The site on this Hpt domain-containing protein from Roseobacteraceae posed a problem of mixed chemistry. Its largely helical surface placed leucine, methionine and phenylalanine side chains among acidic and small polar ones, so a binder had to cover hydrophobic groups without leaving polar groups short of partners. The binder here was a nanobody (VHH). All structures and effects on binding described here were computed, and none has been tested experimentally.

Target sequence: MTKDIIDPTVFEELCAAMGEDFVRELAATFLDDAENMFAELKGSVKNQDADTYRRAAHSIKSNAQTFGAITLSEQARDIELSGEIDGAAVDVLRATFDQTATALTGLLNG

Starting nanobody: DVQLQASGGGSVQAGGSLRLSCVASQNIFDILAMGWYRQVPGSQRERVALISKEITDYAGSVEGRFTISRDNAKNSIYLQMNNLKPEDSAVYYCRAFYGRSYWGQGTQVTVSS

Predicted complex (target, then binder):
């Protein structure tokens, strides 16, 4: 359990910029949208669709950065920039996302 | 990178209305949140209004007078400003939250007594 899952400084700055109630709703939207993003990413591996693979990874990276989800963002960036479709990398990213979702939910409920 | 282009500022008498527009360089459907901030010289930028896919939020000083909206087809958000007061005079900036934060160029709003 590290600051690399959710950087508290980034998260606090987001809350200051938007207000905590708005961030709570935004986080819920992100977690729901991420399920669609992972479905697209997994489908792109199956279909060998490099454009969808890169675009889905880019979206996950950018949204993770917004919440300070450092490890998730870095893994998504590596996928986006790799130039190679790698299903194992997508599986690792999904595991990191599940950890991120737990941490984010904990911050908003605690 | 997201590029934002704000327009619609101008001069108006107290009690008047203006509508600000902000056009984004990419599909705003993919952007988690956007909003309007304003700044008077010597002060920090202050939040005016926010919009996501699901909700809007307003600063207390503008609630009931300003309305933020989005048009995904035009890649734009808007700020309808009604019943303007001299204290609403500021440079208005649109902002997008998509990883880092992106700012448009300001548009001046001046409300005369």
């Amino acid at each position: 359990m590290t600051k690399d899952i959710i950087d508290p400084t980034v998260f606090e700055e987001l809350c200051a910029a938007m207000g905590e109630d708005f961030v709570r709703e935004l986080a819920a939207t992100f977690l729901d949208d991420a399920e669609n993003m992972f479905a697209e990413l997994k489908g792109s591996v199956k279909n060998q669709d490099a454009d969808t693979y890169r675009r889905a990874a880019h979206s996950i990276k950018s949204n993770a950065q917004t919440f300070g989800a450092i490890t998730l963002s870095e893994q998504a960036r590596d996928i986006e920039l790799s130039g190679e479709i790698d299903g194992a990398a997508v599986d690792v990213l999904r595991a990191t996302f599940d950890q991120t979702a737990t941490a984010l939910t904990g911050l908003l409920n605690g | 990178d997201v590029q934002l282009q704000a327009s619609g500022g101008g001069s108006v008498q107290a009690g008047g209305s203006l509508r600000l527009s902000c056009v984004a360089s990419q599909n705003i459907f993919d952007i988690l949140a956007m909003g309007w901030y304003r700044q008077v010289p010597g002060s920090q930028r202050e939040r005016v209004a926010l919009i996501s896919k699901e909700i809007t939020d307003y600063a207390g000083s503008v609630e009931g007078r300003f309305t933020i909206s989005r048009d995904n087809a035009k890649n734009s958000i808007y700020l309808q400003m009604n019943n303007l007061k001299p204290e609403d005079s500021a440079v208005y900036y649109c902002r997008a939250f998509y990883g880092r934060s992106y700012w448009g160029q300001g548009t001046q709003v001046t409300v005369s007594s």

Numbering is sequential along each chain and follows no antibody scheme. All mutations were in the nanobody. Each variant was made from, and compared with, the best design so far, called the reference.

## Variant 1

L32R/S52G/I55N changed CDR1 and CDR2. L32 had packed on target L26, T66 and F67, S52 had grazed target F22 and L26, and I55 had rested on target F22 and E25. The predicted effect was positive, and all three mutations entered the reference.

R32 formed a salt bridge with target D33 and a hydrogen bond to N63, while N55 hydrogen-bonded to target E25. G52 remained marginal, and binder D30 gained a hydrogen bond to target S59. Better pairing of polar groups probably helped, though no single mutation could be credited.

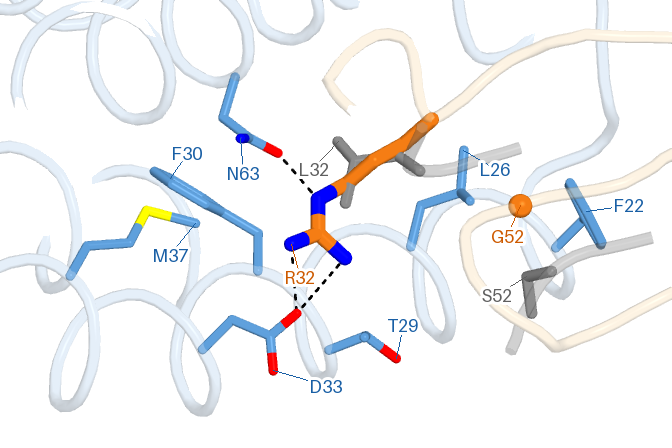
L32R and S52G near target F22, L26, D33 and N63, with old side chains gray, new ones orange and target residues blue. These views use one predicted model apiece and draw its polar contacts as dashes; the description keeps to bonds found in a majority of the models.

## Variant 2

D30G/N55I removed a CDR1 hydrogen bond to target S59 and a CDR2 hydrogen bond to target E25. The predicted effect was strongly negative, and the reference stayed.

G30 only brushed target N63, whereas I55 packed on target F22 and E25. The lost aspartate seemed the likelier cost, since glycine offered no substitute contact and could also loosen the loop.

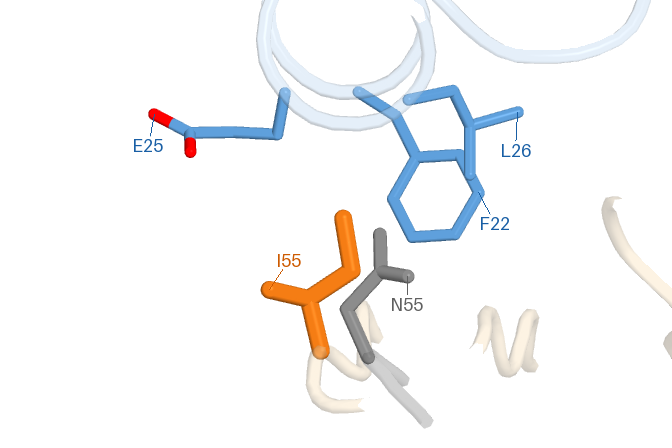
N55I beside target F22, E25 and L26.

## Variant 3

In R32L/M34I/Y98S, the outgoing R32 had paired with target D33, M34 had grazed target M18, and Y98 in CDR3 had contacted target S62 and Q65. The variant was dropped after a strongly negative predicted effect.

L32 returned to target L26, T66 and F67, I34 made no lasting contact, and S98 hardly reached the target. Hydrophobic packing at position 32 may have been a poor exchange for the salt bridge, although the other mutations could have contributed.

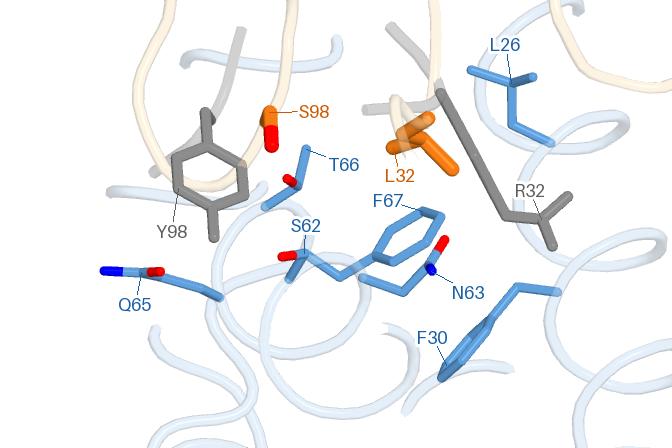
R32L and Y98S with target L26, S62, Q65, T66 and F67.

## Variant 4

D57R/Y98W replaced a CDR2 aspartate lying on target F22 and the tyrosine that hydrogen-bonded to target S62 and packed on Q65. With a positive predicted effect, this pair became part of the reference.

R57 kept the contact with target F22 and added a salt bridge to E25. W98 preserved the tyrosine's contacts and also hydrogen-bonded to the backbone of target S62. Reversing the charge beside an acidic helix was a plausible source of the gain, but was not tested alone.

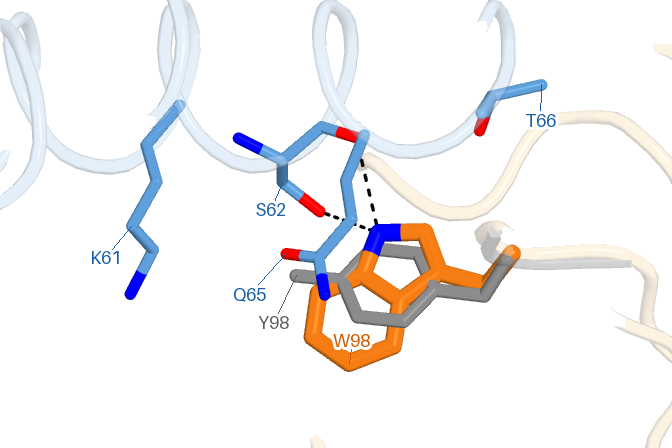
Y98W against target S62, Q65 and T66.

## Variant 5

R32L/G52S restored two starting residues, replacing the arginine paired with target D33 and the glycine near target F22 and L26. The predicted effect was large and negative, so neither reversion was kept.

L32 made only faint contact with target T66, and S52 packed on target F22. The missing salt bridge was again a suspect, though even a serine may have crowded position 52.

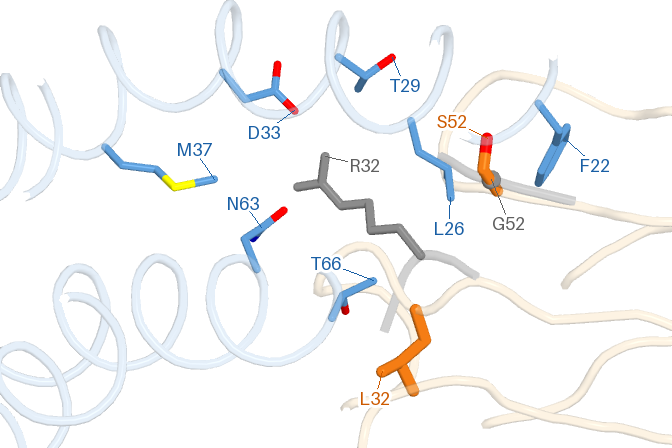
R32L and G52S with target F22, L26, D33 and T66.

## Variant 6

N55G/W98S trimmed the asparagine bonded to target E25 and the tryptophan lying on target S62 and Q65. The predicted effect was essentially neutral, leaving the reference in place.

Both new residues had little contact with the target, but R32 gained a hydrogen bond to target T29 and R57 a salt bridge to target D21. Either the removed side chains contributed little, or the arginines made up for them.

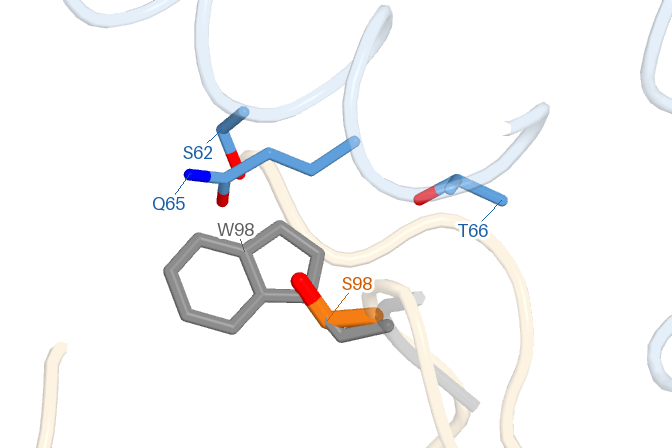
W98S near target S62, Q65 and T66.

## Variant 7

R32K/R57W/G99M altered the arginines paired with target D33 and E25, plus a CDR3 glycine whose backbone bonded to that of target Q65. A strongly negative predicted effect ruled it out.

K32 lay on target N63 and T66, W57 on target F22, and M99 on target Q65. Both salt bridges and the backbone bond were gone, and any of these losses might have mattered. Here lysine's charge did not reproduce the pairing made by arginine's longer, forked side chain.

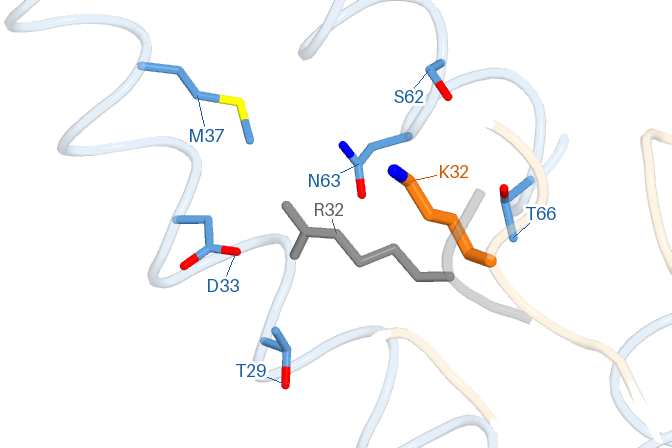
R32K among target D33, N63 and T66.

## Variant 8

N55I/W98D exchanged the residues hydrogen-bonded to target E25 and S62, respectively. The predicted effect was negligible, and the reference was retained.

I55 spread across target F22, E25, L26 and T29, while D98 scarcely met the target. Together with variant 6, this suggested that both positions were tolerant, and it pointed further toward D30G as the problem in variant 2.

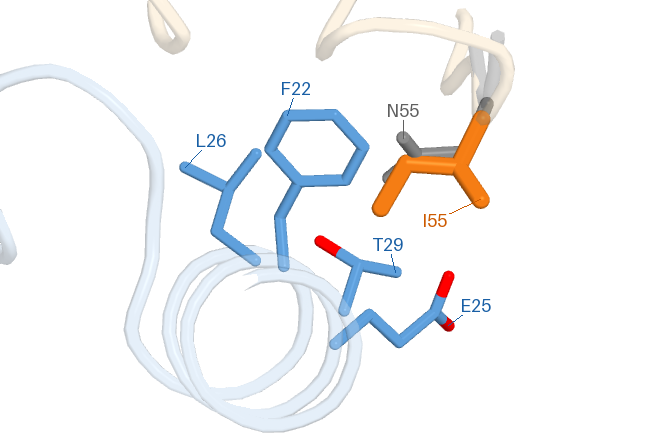
N55I against target F22, E25, L26 and T29.

## Variant 9

M34I/F97H changed a CDR1 methionine at the edge of target M18 and the CDR3 phenylalanine packed on target V10, E13 and L14. The predicted effect was sharply negative, and both were discarded.

The complex could not be modelled reliably, so new contacts were unknown. A smaller, more polar ring may have suited this mostly hydrophobic patch poorly, but M34I had also been present in the unfavorable variant 3.

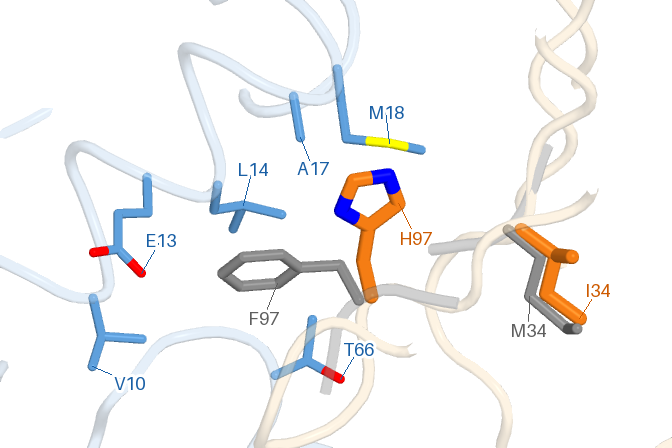
F97H and M34I, laid onto the reference pose, with target V10, E13, L14 and M18.

## Variant 10

L50N/W98H/G99V replaced a CDR2 leucine on target M18 and F22, the tryptophan on target S62 and Q65, and the glycine bonded to the target Q65 backbone. The reference survived, as the predicted effect was strongly negative.

N50 still lay on target M18 and F22, H98 hydrogen-bonded to target Q65, and V99 packed there without the backbone bond. Since position 98 had seemed tolerant, likelier costs were an amide against hydrophobic groups or the loss of glycine's backbone freedom.

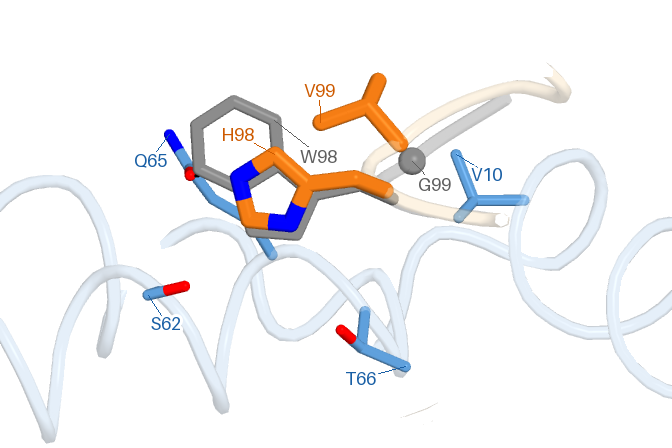
W98H and G99V near target S62, Q65 and T66.

## Variant 11

F29R/L50G changed a CDR1 phenylalanine with no stable target contact and the leucine packed on target M18 and F22. The predicted effect came out positive, and both mutations were carried forward.

R29 had no persistent contact either, and G50 only skimmed target M18 and F22. R32 added packing on target L26 and F67 and a hydrogen bond to T29, but had also done so in variants that brought no gain. Removing the leucine may have eased the fit, although the contacts did not explain the result.

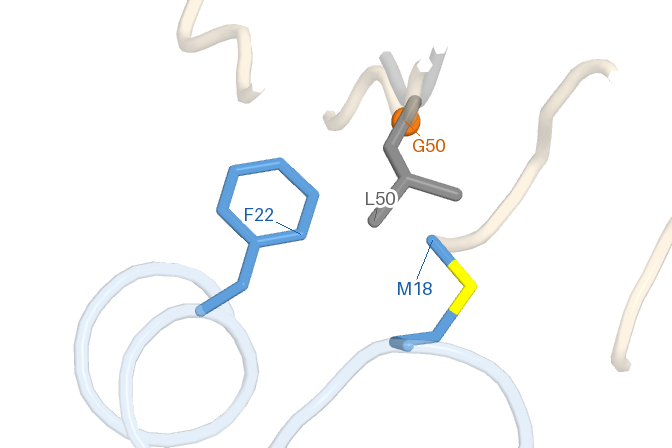
L50G opposite target M18 and F22.

## Variant 12

I31T/T56Y involved two peripheral residues, I31 in CDR1 near target S62 and T56 in CDR2 near target F22. Its predicted effect was negative, and it was set aside.

T31 and Y56 remained just as peripheral, while R32 shifted from target L26 toward D33 and N63. The contacts gave no clear cause.

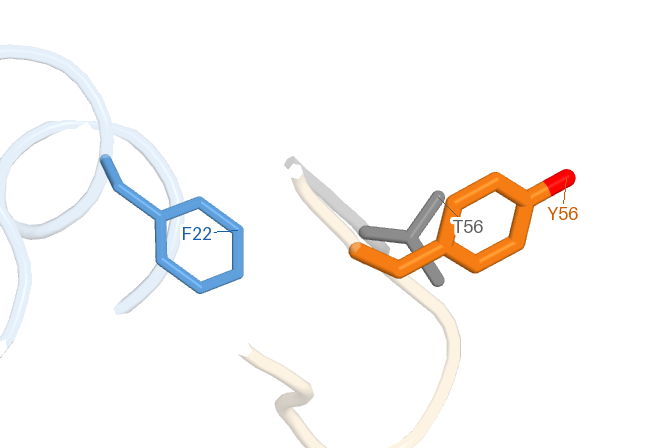
T56Y near target F22.

## Variant 13

G52E/F97Y altered the glycine facing target F22 and L26 and the phenylalanine on target V10, E13 and L14. The predicted effect was heavily negative, so the reference stood.

No dependable binding pose emerged. Each mutation added a polar group near hydrophobic surface, and the glutamate also brought bulk and negative charge toward an acidic helix, so either could have been responsible.

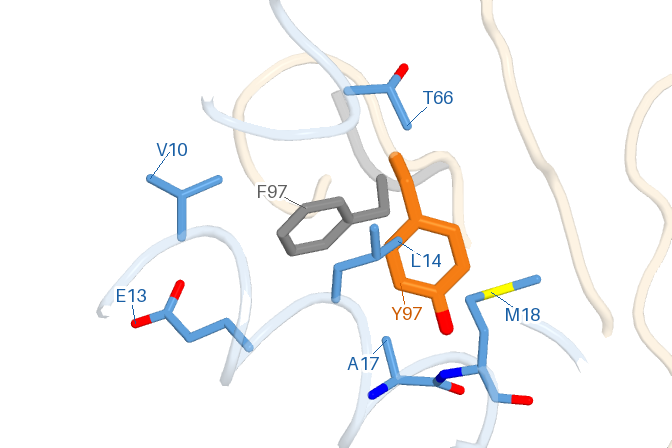
F97Y, laid onto the reference pose, with target V10, E13 and L14.

## Variant 14

D30S/R32E/R95Y replaced the aspartate bonded to target S59 and S62, the arginine bonded to target T29, D33 and N63, and a CDR3 arginine resting on target A17. This combination had a large negative predicted effect and was not kept.

S30 merely packed on target S62, and E32 on target N63. Y95 covered target A17 and M18. Dismantling the polar network of CDR1, with an acid replacing the partner of target D33, probably outweighed that extra packing.

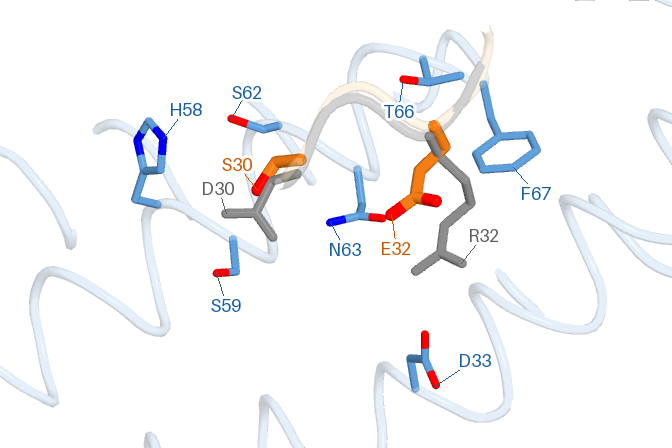
R32E and D30S with target D33, S59, S62 and N63.

## Variant 15

G52L/R57K changed the glycine near target F22 and L26 and the arginine that lay on target F22 and paired with E25. The predicted effect was again strongly negative, and the reference was unchanged.

The modelled pose was too uncertain to assign contacts. Serine, glutamate and leucine at position 52 had now all appeared in unfavorable variants, suggesting a lack of room, though each had come with another mutation.

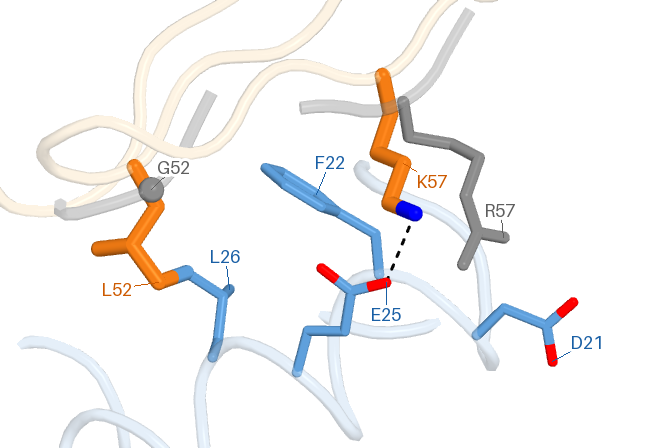
R57K and G52L near target D21, F22, E25 and L26.

## Variant 16

T56V/F97W modified the threonine grazing target F22 and the phenylalanine covering target V10, E13 and L14. Neither was adopted, given a strongly negative predicted effect.

V56 stayed marginal. W97 packed on target L14, A17 and M18 instead, and its backbone hydrogen-bonded to target T66. Along with the histidine and tyrosine variants, this suggested that the patch suited the particular size and nonpolar ring of phenylalanine.

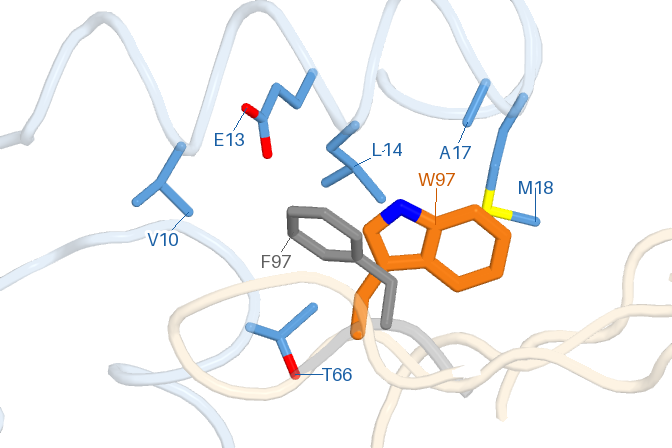
F97W among target V10, L14, A17, M18 and T66.

## Variant 17

R32S/G50Y/R95K replaced the arginine spanning target L26, T29, F30, D33, N63 and F67, the glycine near target M18 and F22, and the arginine on target A17. The predicted effect was negative by a wide margin, and the reference held.

S32 and K95 were left with only glancing contacts. Y50 packed on target M18 and F22 and hydrogen-bonded to the M18 backbone. These additions apparently could not offset the loss of R32, and the tyrosine's bulk may itself have been a cost.

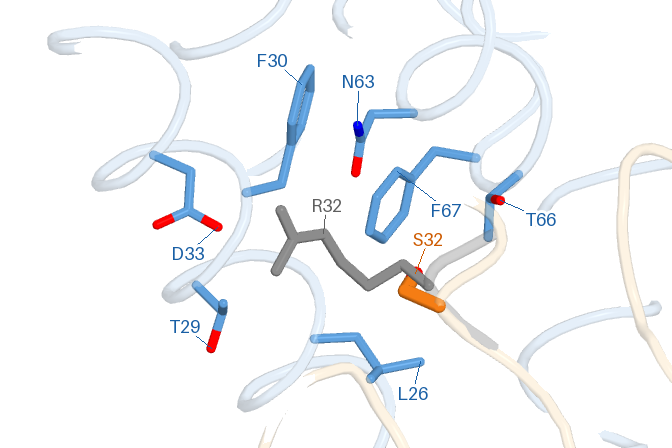
R32S with target L26, T29, F30, D33, N63 and F67.

## Variant 18

R32Y/N55D exchanged the arginine paired with target D33 and the asparagine resting on target F22. The predicted effect was negative, and the variant was not retained.

Y32 packed on target T29, F30, N63 and F67 and hydrogen-bonded to D33, partly imitating arginine without its charge. D55 hydrogen-bonded to target T29 but sat close to the like-charged E25. Poorer electrostatics at either position could explain the decline.

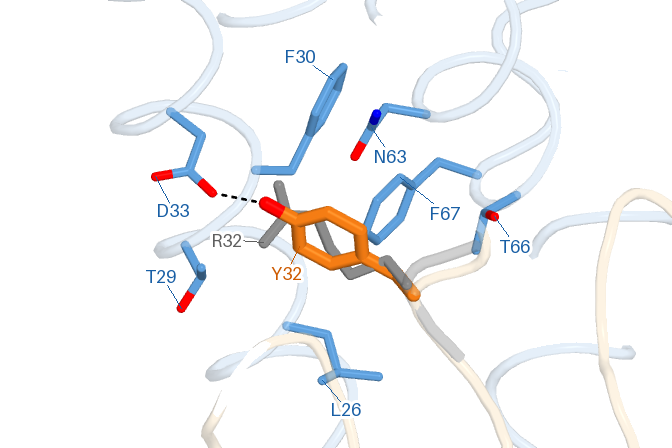
R32Y among target T29, F30, D33, N63 and F67.

## The final design and the target's preferences

The best design was variant 11, carrying F29R/L32R/L50G/S52G/I55N/D57R/Y98W. Its interface was modelled with confidence, and its predicted binding was far better than that of the starting nanobody.

Final nanobody: DVQLQASGGGSVQAGGSLRLSCVASQNIRDIRAMGWYRQVPGSQRERVAGIGKENTRYAGSVEGRFTISRDNAKNSIYLQMNNLKPEDSAVYYCRAFWGRSYWGQGTQVTVSS

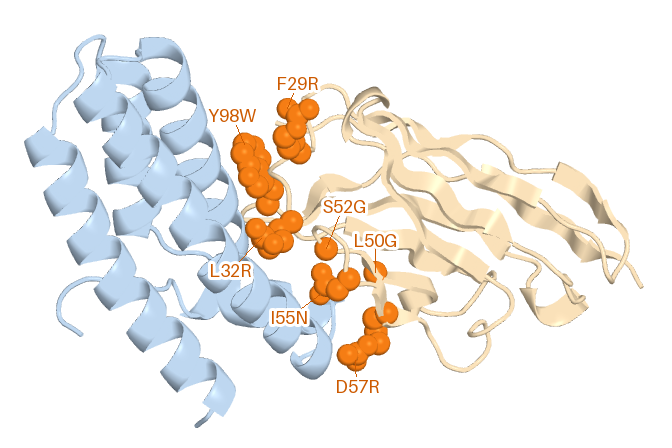
The final complex, with the target pale blue, the binder pale orange and side chains that differ from the start as orange spheres.

Because mutations always came in groups, preferences at single positions remained inferences. The predictions most consistently favored arginine at binder position 32, long enough to cross target L26, F30 and F67 while pairing with D33. They also favored D30 against target S59 and S62, R57 against target F22 and E25, and F97 on target V10, E13 and L14. Among residues never varied, K53 paired with target D33, and framework Y37 and R47 hydrogen-bonded to the target backbone at A17 and A16.

Glycine was favored at binder positions 50 and 52, facing the hydrophobic target residues M18, F22 and L26, and at 99, where the backbone met target Q65. Positions 55 and 98 appeared more forgiving. The predictions argued against replacing R32, even with lysine, swapping F97 for another aromatic residue, adding bulk at those glycines, or placing acidic side chains near target E25 and D33.